# Redesigning a minibinder against an SRPBCC domain protein

The target was an SRPBCC domain-containing protein from Alphaproteobacteria, or possibly one domain of it: MDEFDRQMWRVVIAAPIETVWNILVQTDEVLPFLFGATCQTEDGLHVGKPMRMVSKDGKHVIAYGEVLEFSPPHRFSHAINFAMVSDEPPARTTYELVEVAGGTELTLTSQALAGTKTAKMSKSGQYIVDNLKAVVETGRPTFGGRMMLRMSPIMSLMTPRRCRVADWPLSRVPLAGGGTMA

The starting binder had 93 residues: QTLDDIRFDLQFFNQDPASDDSFNSPDDDDDDDEEFLKEFDVILKKLDKLAELLVDDDDELYEENKDEIKKLVDEVKKEMKELAEKVKEERKQ

Computed backbone of the complex, before any changes:
Amino acid sequence: MDEFDRQMWRVVIAAPIETVWNILVQTDEVLPFLFGATCQTEDGLHVGKPMRMVSKDGKHVIAYGEVLEFSPPHRFSHAINFAMVSDEPPARTTYELVEVAGGTELTLTSQALAGTKTAKMSKSGQYIVDNLKAVVETGRPTFGGRMMLRMSPIMSLMTPRRCRVADWPLSRVPLAGGGTMA
Amino acid sequence: QTLDDIRFDLQFFNQDPASDDSFNSPDDDDDDDEEFLKEFDVILKKLDKLAELLVDDDDELYEENKDEIKKLVDEVKKEMKELAEKVKEERKQ
Repeated sequence: MDEFDRQMWRVVIAAPIETVWNILVQTDEVLPFLFGATCQTEDGLHVGKPMRMVSKDGKHVIAYGEVLEFSPPHRFSHAINFAMVSDEPPARTTYELVEVAGGTELTLTSQALAGTKTAKMSKSGQYIVDNLKAVVETGRPTFGGRMMLRMSPIMSLMTPRRCRVADWPLSRVPLAGGGTMA
Repeated sequence: QTLDDIRFDLQFFNQDPASDDSFNSPDDDDDDDEEFLKEFDVILKKLDKLAELLVDDDDELYEENKDEIKKLVDEVKKEMKELAEKVKEERKQ
């Protein structure tokens, strides 16, 4: 029986839920809370449709997956594979927003098959929630987020050629319940 | 250790330092952040050297430079930890 790693990160963001949601689900914008990546889609975030996360310089696909749930302004989940990681099942990422005293509670959950490279790459949830909070509350990322943005061009130079955007059109993203790319 | 292994490790390593609590505190005073970013720029120069040595998926270039690559990776890791400690110490004040 396969065992899944499940991790959860939680933060309260001092802003209305719609403000947090609108920043979280931006497409075609550099997202400091997602390591400087840009979310790209065919025609928006829609259940059953593909998405990909592209590096800040537009040259590489970092990650890709099917949109699994999209219920504004409360819940967004998607499958995720990393383009540099071959032959692994997808992980699942879930964002949940709830109105609370003091603002909006964000819960980020990651579920991945234990012992995989995908699971190892899915452990950065604290960075994501802290930087979404910082961007919403102050208009800019944390110091760590600013470091990641400065690193991005150099990391691009070290990214394997197999991750180039030409090799990962949105039509290649496996669909129908987060199917596996072989 | 292969070229792919090093590239995977560098992606993981860079995510891990950026996730350090001292770097992602919701803390207040950002005047010091520009000074710390200048210190980080010194580390970035070493990452530039790593990128030159790891370019083009060239296994032969990697094998020729394996010792220098390991040295640079170790130096970057050490310097990032030192930077994190400096940020942590400054924010205690």

The target's site was mostly helical. It combined a methionine-rich stretch, from Met147 to Met158, with Phe143 and several lysines and arginines, and the binder met it mainly with its first two helices and adjoining loops. All structures and binding effects here were computed from models, not measured. Below, substituted residues are the binder's, and the partners they touch are the target's.

## The second helix and its neighbours

Round 1 put valine in place of Asp33, which touched Phe143 and formed a salt bridge with Arg146, and tyrosine in place of Leu44, which lay against Arg150, Met151 and Ile154. This sequence was predicted to bind more loosely and was dropped. Val33 kept both neighbours without the charge pairing, and Tyr44 reached only Ile154. Either loss could have been responsible.

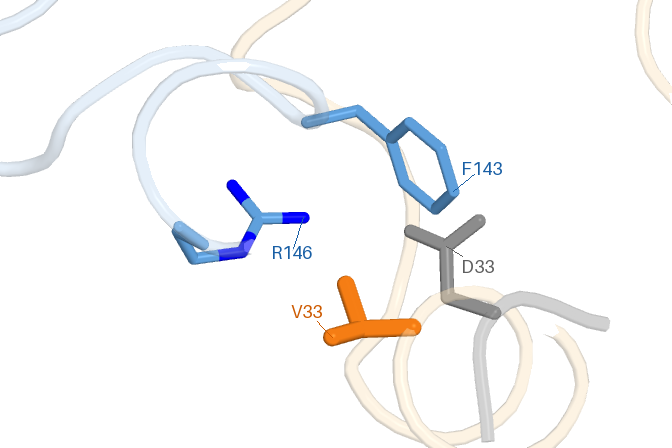
Valine (orange) in place of Asp33 (gray, overlaid on the new pose), beside target Phe143 and Arg146 (blue). Each close-up shows one of several predicted models, with close polar atoms joined by dashes; some don't hold up in repeat predictions, and the text doesn't count them.

Round 2 tried leucine in place of Ser19, which grazed Ser124 and Tyr127, and valine in place of Phe40, which rested on Met147, Arg150 and Met151. The variant was modelled as a far weaker binder than the best design so far, with no reliable placement. Small valine may have left a hollow over the methionines, though Leu19 could share the blame.

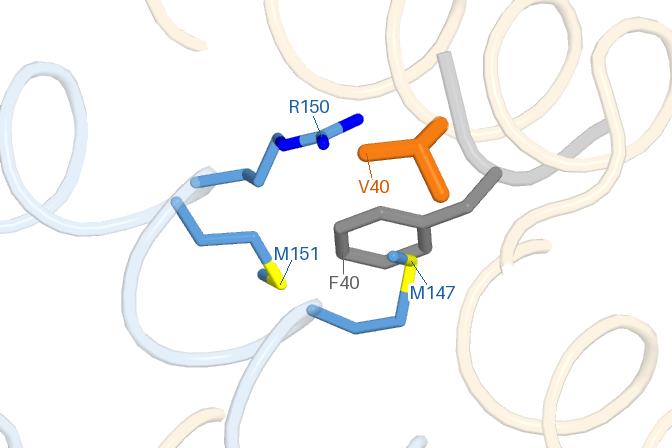
Valine in place of Phe40, with target Met147, Arg150 and Met151.

Round 3 brought glutamate in place of both Asp4, paired with Arg162, and Asp48, beside Ile154, plus tyrosine in place of third-helix Leu83, which brushed Met147. Computationally, this was likely a wash, and it was not kept. Both glutamates preserved the old contacts, while Tyr83 reached Phe143 without evident benefit.

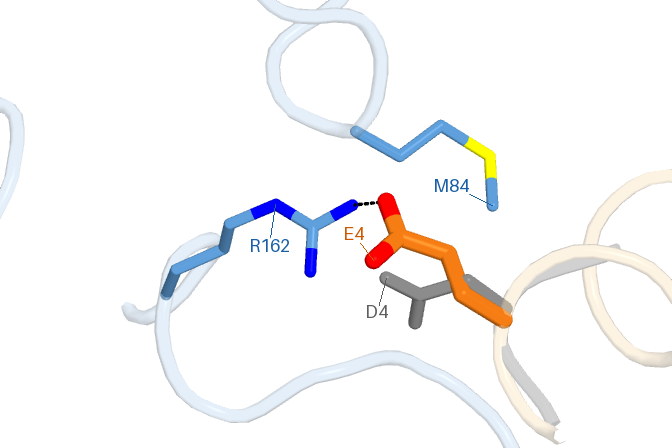
Glutamate in place of Asp4, with target Met84 and Arg162.

Round 4 placed proline at Asp30, the salt-bridge partner of Arg140, and lysine at Arg91, which skimmed Phe143. Expected affinity was about unchanged, so the starting design stayed. Pro30 still touched Arg140 and Lys91 made no lasting contact, suggesting that this outlying bridge mattered little.

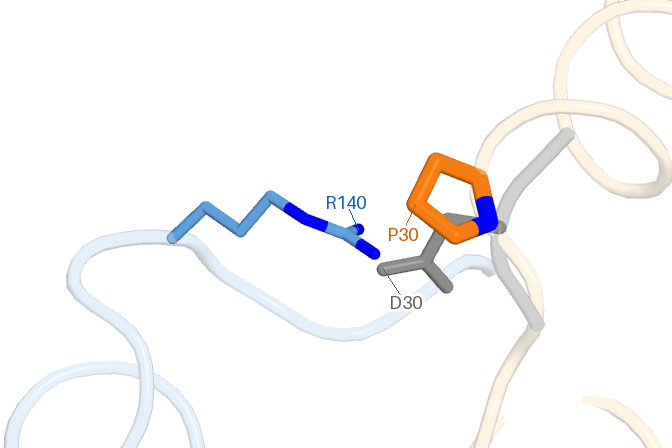
Proline in place of Asp30, with target Arg140.

## The central loop and the flanking helices

Round 5 combined tryptophan in place of Phe23, valine in place of Phe40 and aspartate in place of Leu47. Phe23 had touched Phe143 and Met147, its backbone hydrogen-bonding to those of Phe143 and Gly144. Phe40 had covered Met147, Arg150 and Met151, and Leu47 had met Met151 and Ile154. The predicted grip was far looser, and no convincing complex emerged. Val40 was again a suspect, but so were the larger ring and a charge facing nonpolar residues.

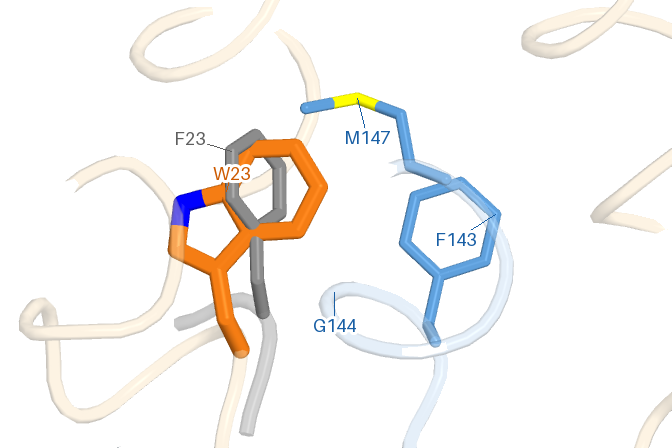
Tryptophan in place of Phe23, with target Phe143, Gly144 and Met147.

Round 6 put glutamate in place of Arg7, which hydrogen-bonded to Met158's backbone and touched Pro160, and in place of Asp33, Arg146's partner. The sequence was predicted to bind far more loosely, with its position uncertain. Glutamate cannot ordinarily donate arginine's hydrogen bond, which made position 7 the more plausible cause.

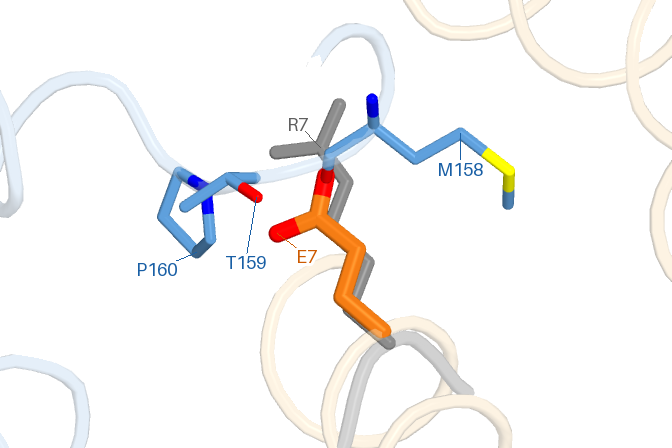
Glutamate in place of Arg7, with target Met158, Thr159 and Pro160.

Round 7 tried glutamine in place of Asp9, which had no regular partner, tyrosine in place of Asp33, by Phe143 and Arg146, and valine in place of Leu47, by Met151 and Ile154. This variant was computed to be a far weaker binder and, like the previous two, was discarded. Without a trustworthy pose, the lost charge at 33 and shorter reach at 47 remained only possible explanations.

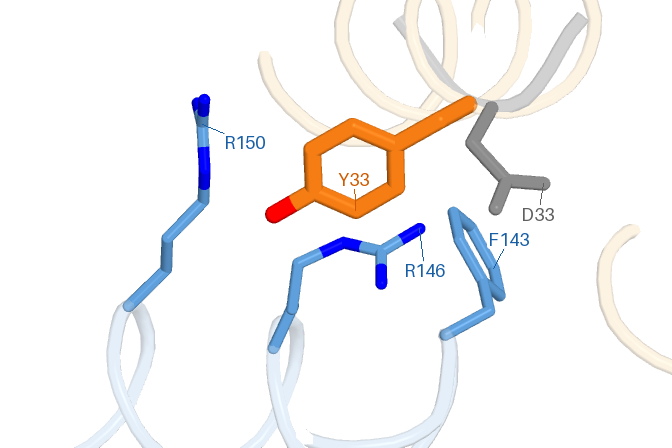
Tyrosine in place of Asp33, overlaid on the earlier pose, with target Phe143, Arg146 and Arg150.

Round 8 introduced aspartate in place of Phe36, which leaned on Phe143, and asparagine in place of Asp41, which paired with Arg150. The prediction was a wash, leaving the starting design in place. Neither new residue held a contact, but binder Val87 now reached Phe143 and perhaps compensated.

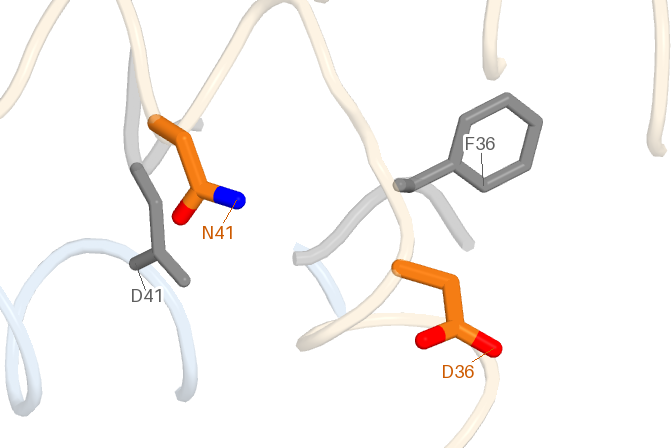
Aspartate in place of Phe36 and asparagine in place of Asp41, with the old binder overlaid on the new pose and no target residue near enough to draw.

## The first helix and its surroundings

Round 9 put lysine in place of Arg7, at Met158 and Pro160, and glutamine in place of Asn24, which touched Asp130 and hydrogen-bonded to Asn131 and Thr142. Predicted affinity was higher, and this became the best design so far. Lys7 kept the backbone hydrogen bond, while Gln24 bonded to Asp130. The binder also shifted and shed some packing, so the contacts did not clearly explain the gain.

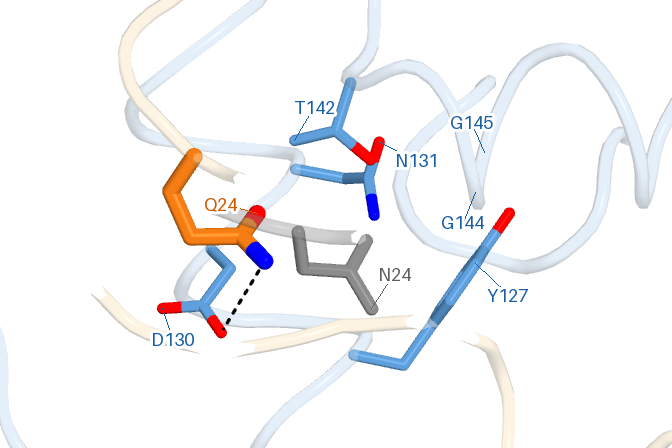
Glutamine in place of Asn24, with target Tyr127, Asp130, Asn131 and Thr142.

Round 10 added tyrosine in place of Gln11, then touching Met84, and phenylalanine in place of Pro17, which had no stable partner. The modelled grip was tighter, and both were carried forward. Tyr11 lay against Met84 and Met155, hydrogen-bonding to Thr159 and Met155's backbone, while Phe17 reached Met147. Aromatic rings suit flexible methionine side chains, and either may have helped.

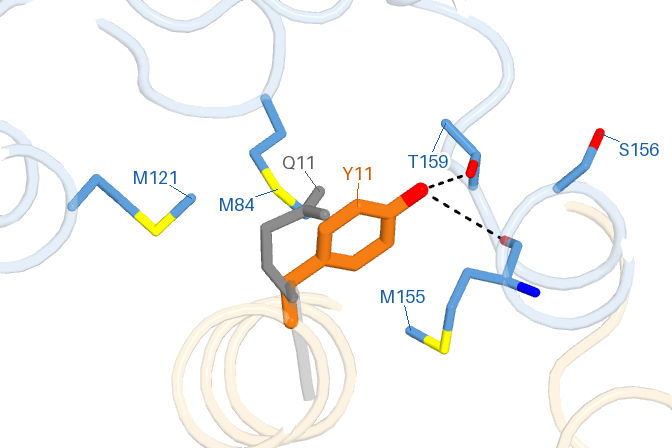
Tyrosine in place of Gln11, with target Met84, Met121, Met155 and Thr159.

Round 11 tried glutamate in place of Asp5, which grazed Lys117, methionine in place of Phe12, on Lys120 and Met121, and asparagine in place of Gln24, by now bonded to Asn131 and Thr142. The sequence was predicted to bind about as tightly and was not adopted. Glu5 made no steady contact, but Met12 kept its packing and Asn24 the hydrogen bonds, so either amide seemed adequate.

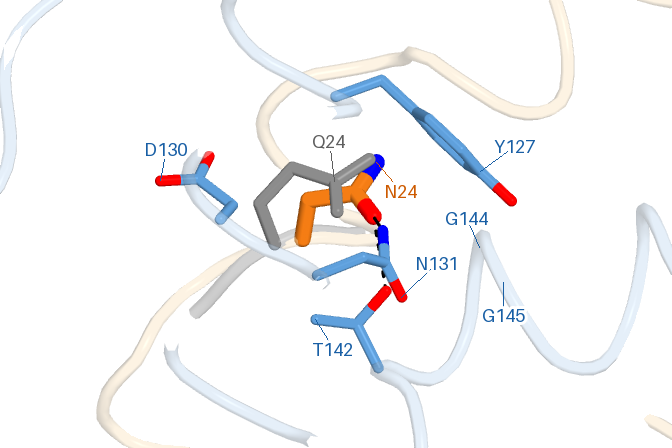
Asparagine in place of Gln24, with target Asp130, Asn131 and Thr142.

Round 12 used glutamine in place of Asp4, Arg162's partner, tyrosine in place of Leu44, on Arg150 and Ile154, and leucine in place of Ala51, on Leu157 and Met158. The variant was a weaker predicted binder and was set aside. Gln4 turned to Arg161, Tyr44 traded Arg150 for Met151, and Leu51 found no new partners. Binder Tyr11 lost its bond to Met155's backbone, so added bulk may have unseated the helices.

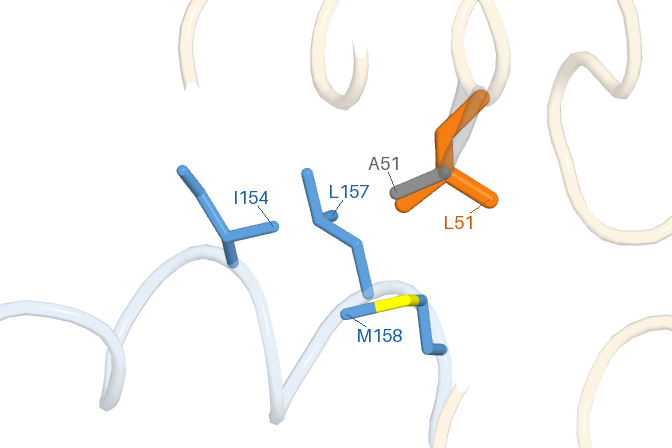
Leucine in place of Ala51, with target Ile154, Leu157 and Met158.

Round 13 put histidine in place of Phe8, nestled among Val85, Lys117, Lys120 and Met121, and glutamate in place of Leu47, on Ile154 and Met155. The models marked this as a likely setback, and it was dropped. His8 touched only Met84, Glu47 only Ile154, and binder Lys7 and Tyr11 lost their bonds to the target's backbone. Polar side chains probably suited these greasy surfaces poorly.

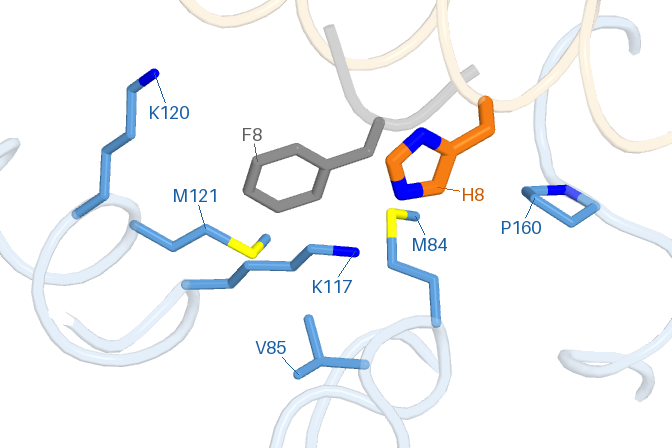
Histidine in place of Phe8, with target Met84, Val85, Lys117, Lys120 and Met121.

Round 14 tried arginine in place of Lys7, at Met158 and Pro160, leucine in place of Phe12, on Lys120 and Met121, and phenylalanine in place of Gln24, bonded to Asn131 and Thr142. Expected affinity was lower, so none was kept. Arg7 and Leu12 preserved their contacts, whereas Phe24 touched only Tyr127. Its missing hydrogen bonds were a plausible cause.

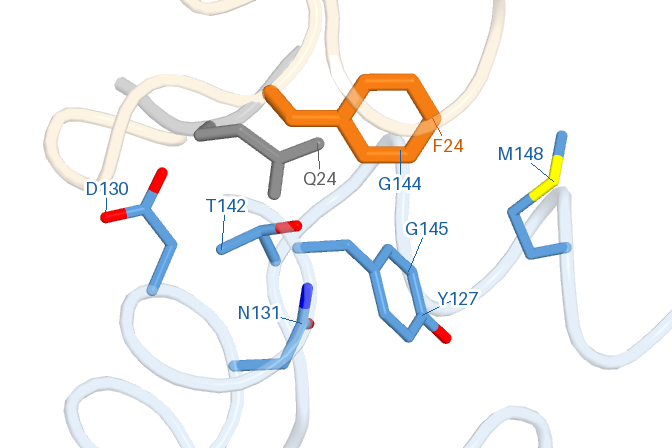
Phenylalanine in place of Gln24, with target Tyr127, Asp130, Asn131 and Thr142.

Round 15 brought alanine in place of Asn14, on Met151 and Met155, valine in place of Ala18, on Tyr127 and Met148, and methionine in place of Leu37, on Phe143 and Arg150. The predicted grip was tighter, making this the best design so far. Ala14 kept its partners, Val18 additionally reached Phe35, Gly144 and Met147, and Met37 added Arg146 and Met147. Fuller nonpolar packing probably helped, although no substitution was tested alone.

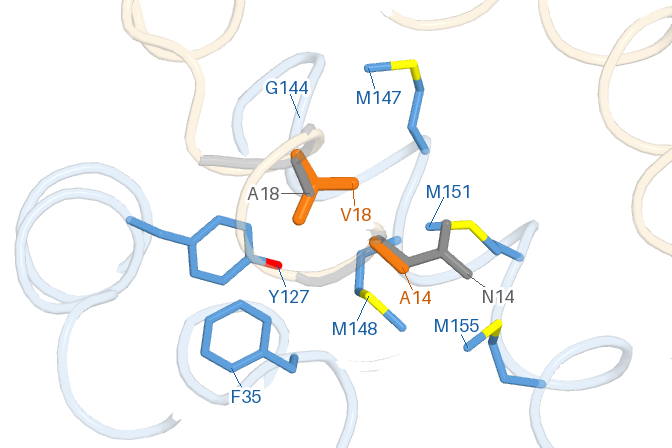
Valine in place of Ala18 and alanine in place of Asn14, with target Phe35, Tyr127, Met147, Met148, Met151 and Met155.

## Around the edges of the methionine patch

Round 16 put leucine in place of Phe12, on Lys120 and Met121, and serine in place of Val55, which brushed Leu157. The sequence bound about as tightly in the models and was not retained. Contacts were unchanged, suggesting that position 12 needed no ring and that Leu12 had not caused round 14's decline.

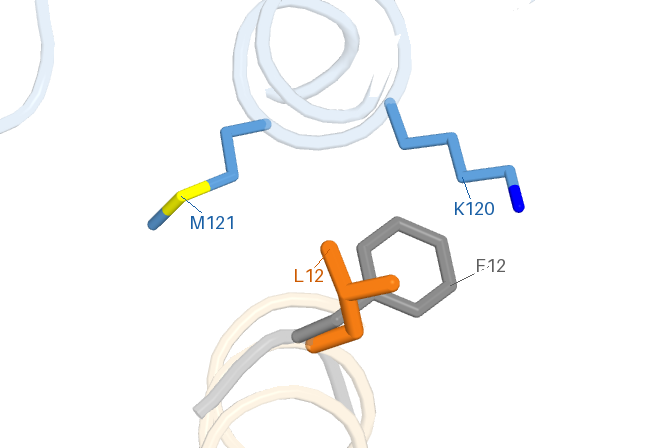
Leucine in place of Phe12, with target Lys120 and Met121.

Round 17 again tried serine in place of Val55, near Leu157, with glutamate in place of both Asp5, now paired with Lys117, and Asp67, which had no steady partner. Predicted binding was essentially no different, and the best design so far stood. Ser55 still skimmed Leu157 and neither glutamate held a contact, so the Lys117 bridge appeared dispensable.

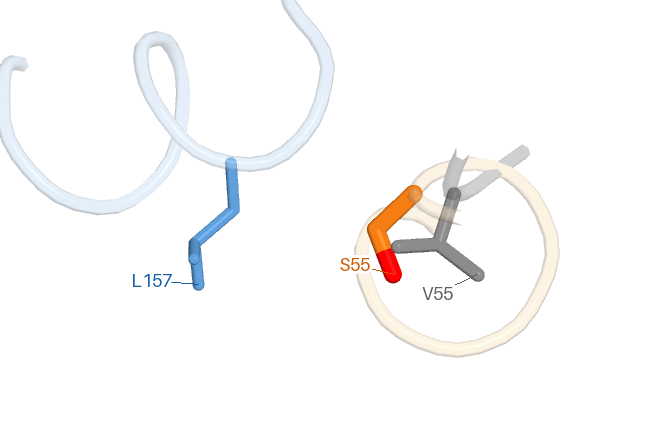
Serine in place of Val55, with target Leu157.

Round 18 tried isoleucine in place of Gln15, which touched Phe35 and hydrogen-bonded to Ser124 and Met121's backbone, and glutamate in place of Asp33, by Phe143 and Arg146. This was another likely wash by prediction and was not kept. Ile15 rested on Phe35 and Met148, perhaps offsetting the lost bonds. Glu33 kept the salt bridge, which pointed further toward Glu7 as the trouble in round 6.

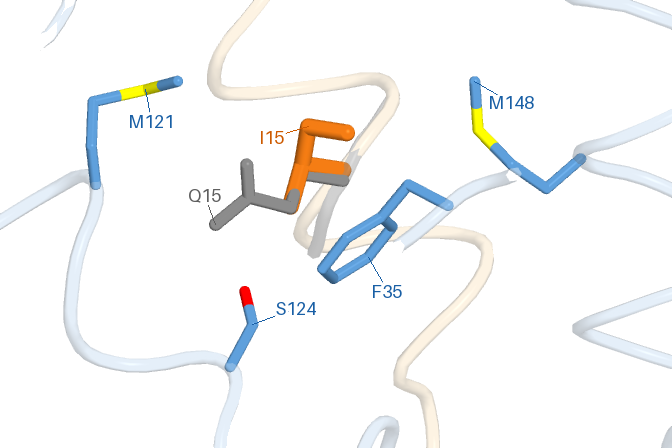
Isoleucine in place of Gln15, with target Phe35, Met121, Ser124 and Met148.

## The whole interface

The best design overall came from round 15 and carried Lys7, Tyr11, Ala14, Phe17, Val18, Gln24 and Met37. It was predicted to bind far better than the start, with a confidently modelled interface.

Its sequence was: QTLDDIKFDLYFFAQDFVSDDSFQSPDDDDDDDEEFMKEFDVILKKLDKLAELLVDDDDELYEENKDEIKKLVDEVKKEMKELAEKVKEERKQ

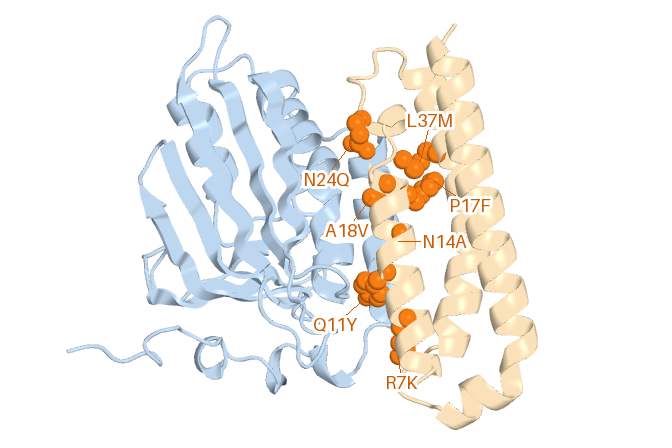
The final complex, with the target pale blue, the binder pale orange and the side chains that differ from the start as orange spheres.

Although substitutions always came in groups, the predictions favored close nonpolar coverage of the target's methionines. On the binder, that meant aromatic rings at 8, 11, 17, 23 and 40, compact side chains at 14 and 18, methionine at 37, and leucines at 44 and 47. They also favored specific polar anchors: lysine or arginine at 7 for target Met158's backbone, Tyr11's hydroxyl near target Met155 and Thr159, an amide at 24 for target Asn131 and Thr142, and an acid at 33 for target Arg146.

Binder positions 12, 15 and 55 looked tolerant, as did the salt bridges from 5, 30 and 41. The predictions disfavored designs with an acid at 7 or 47, histidine at 8, phenylalanine at 24, an uncharged residue at 33, valine at 40 or tyrosine at 44.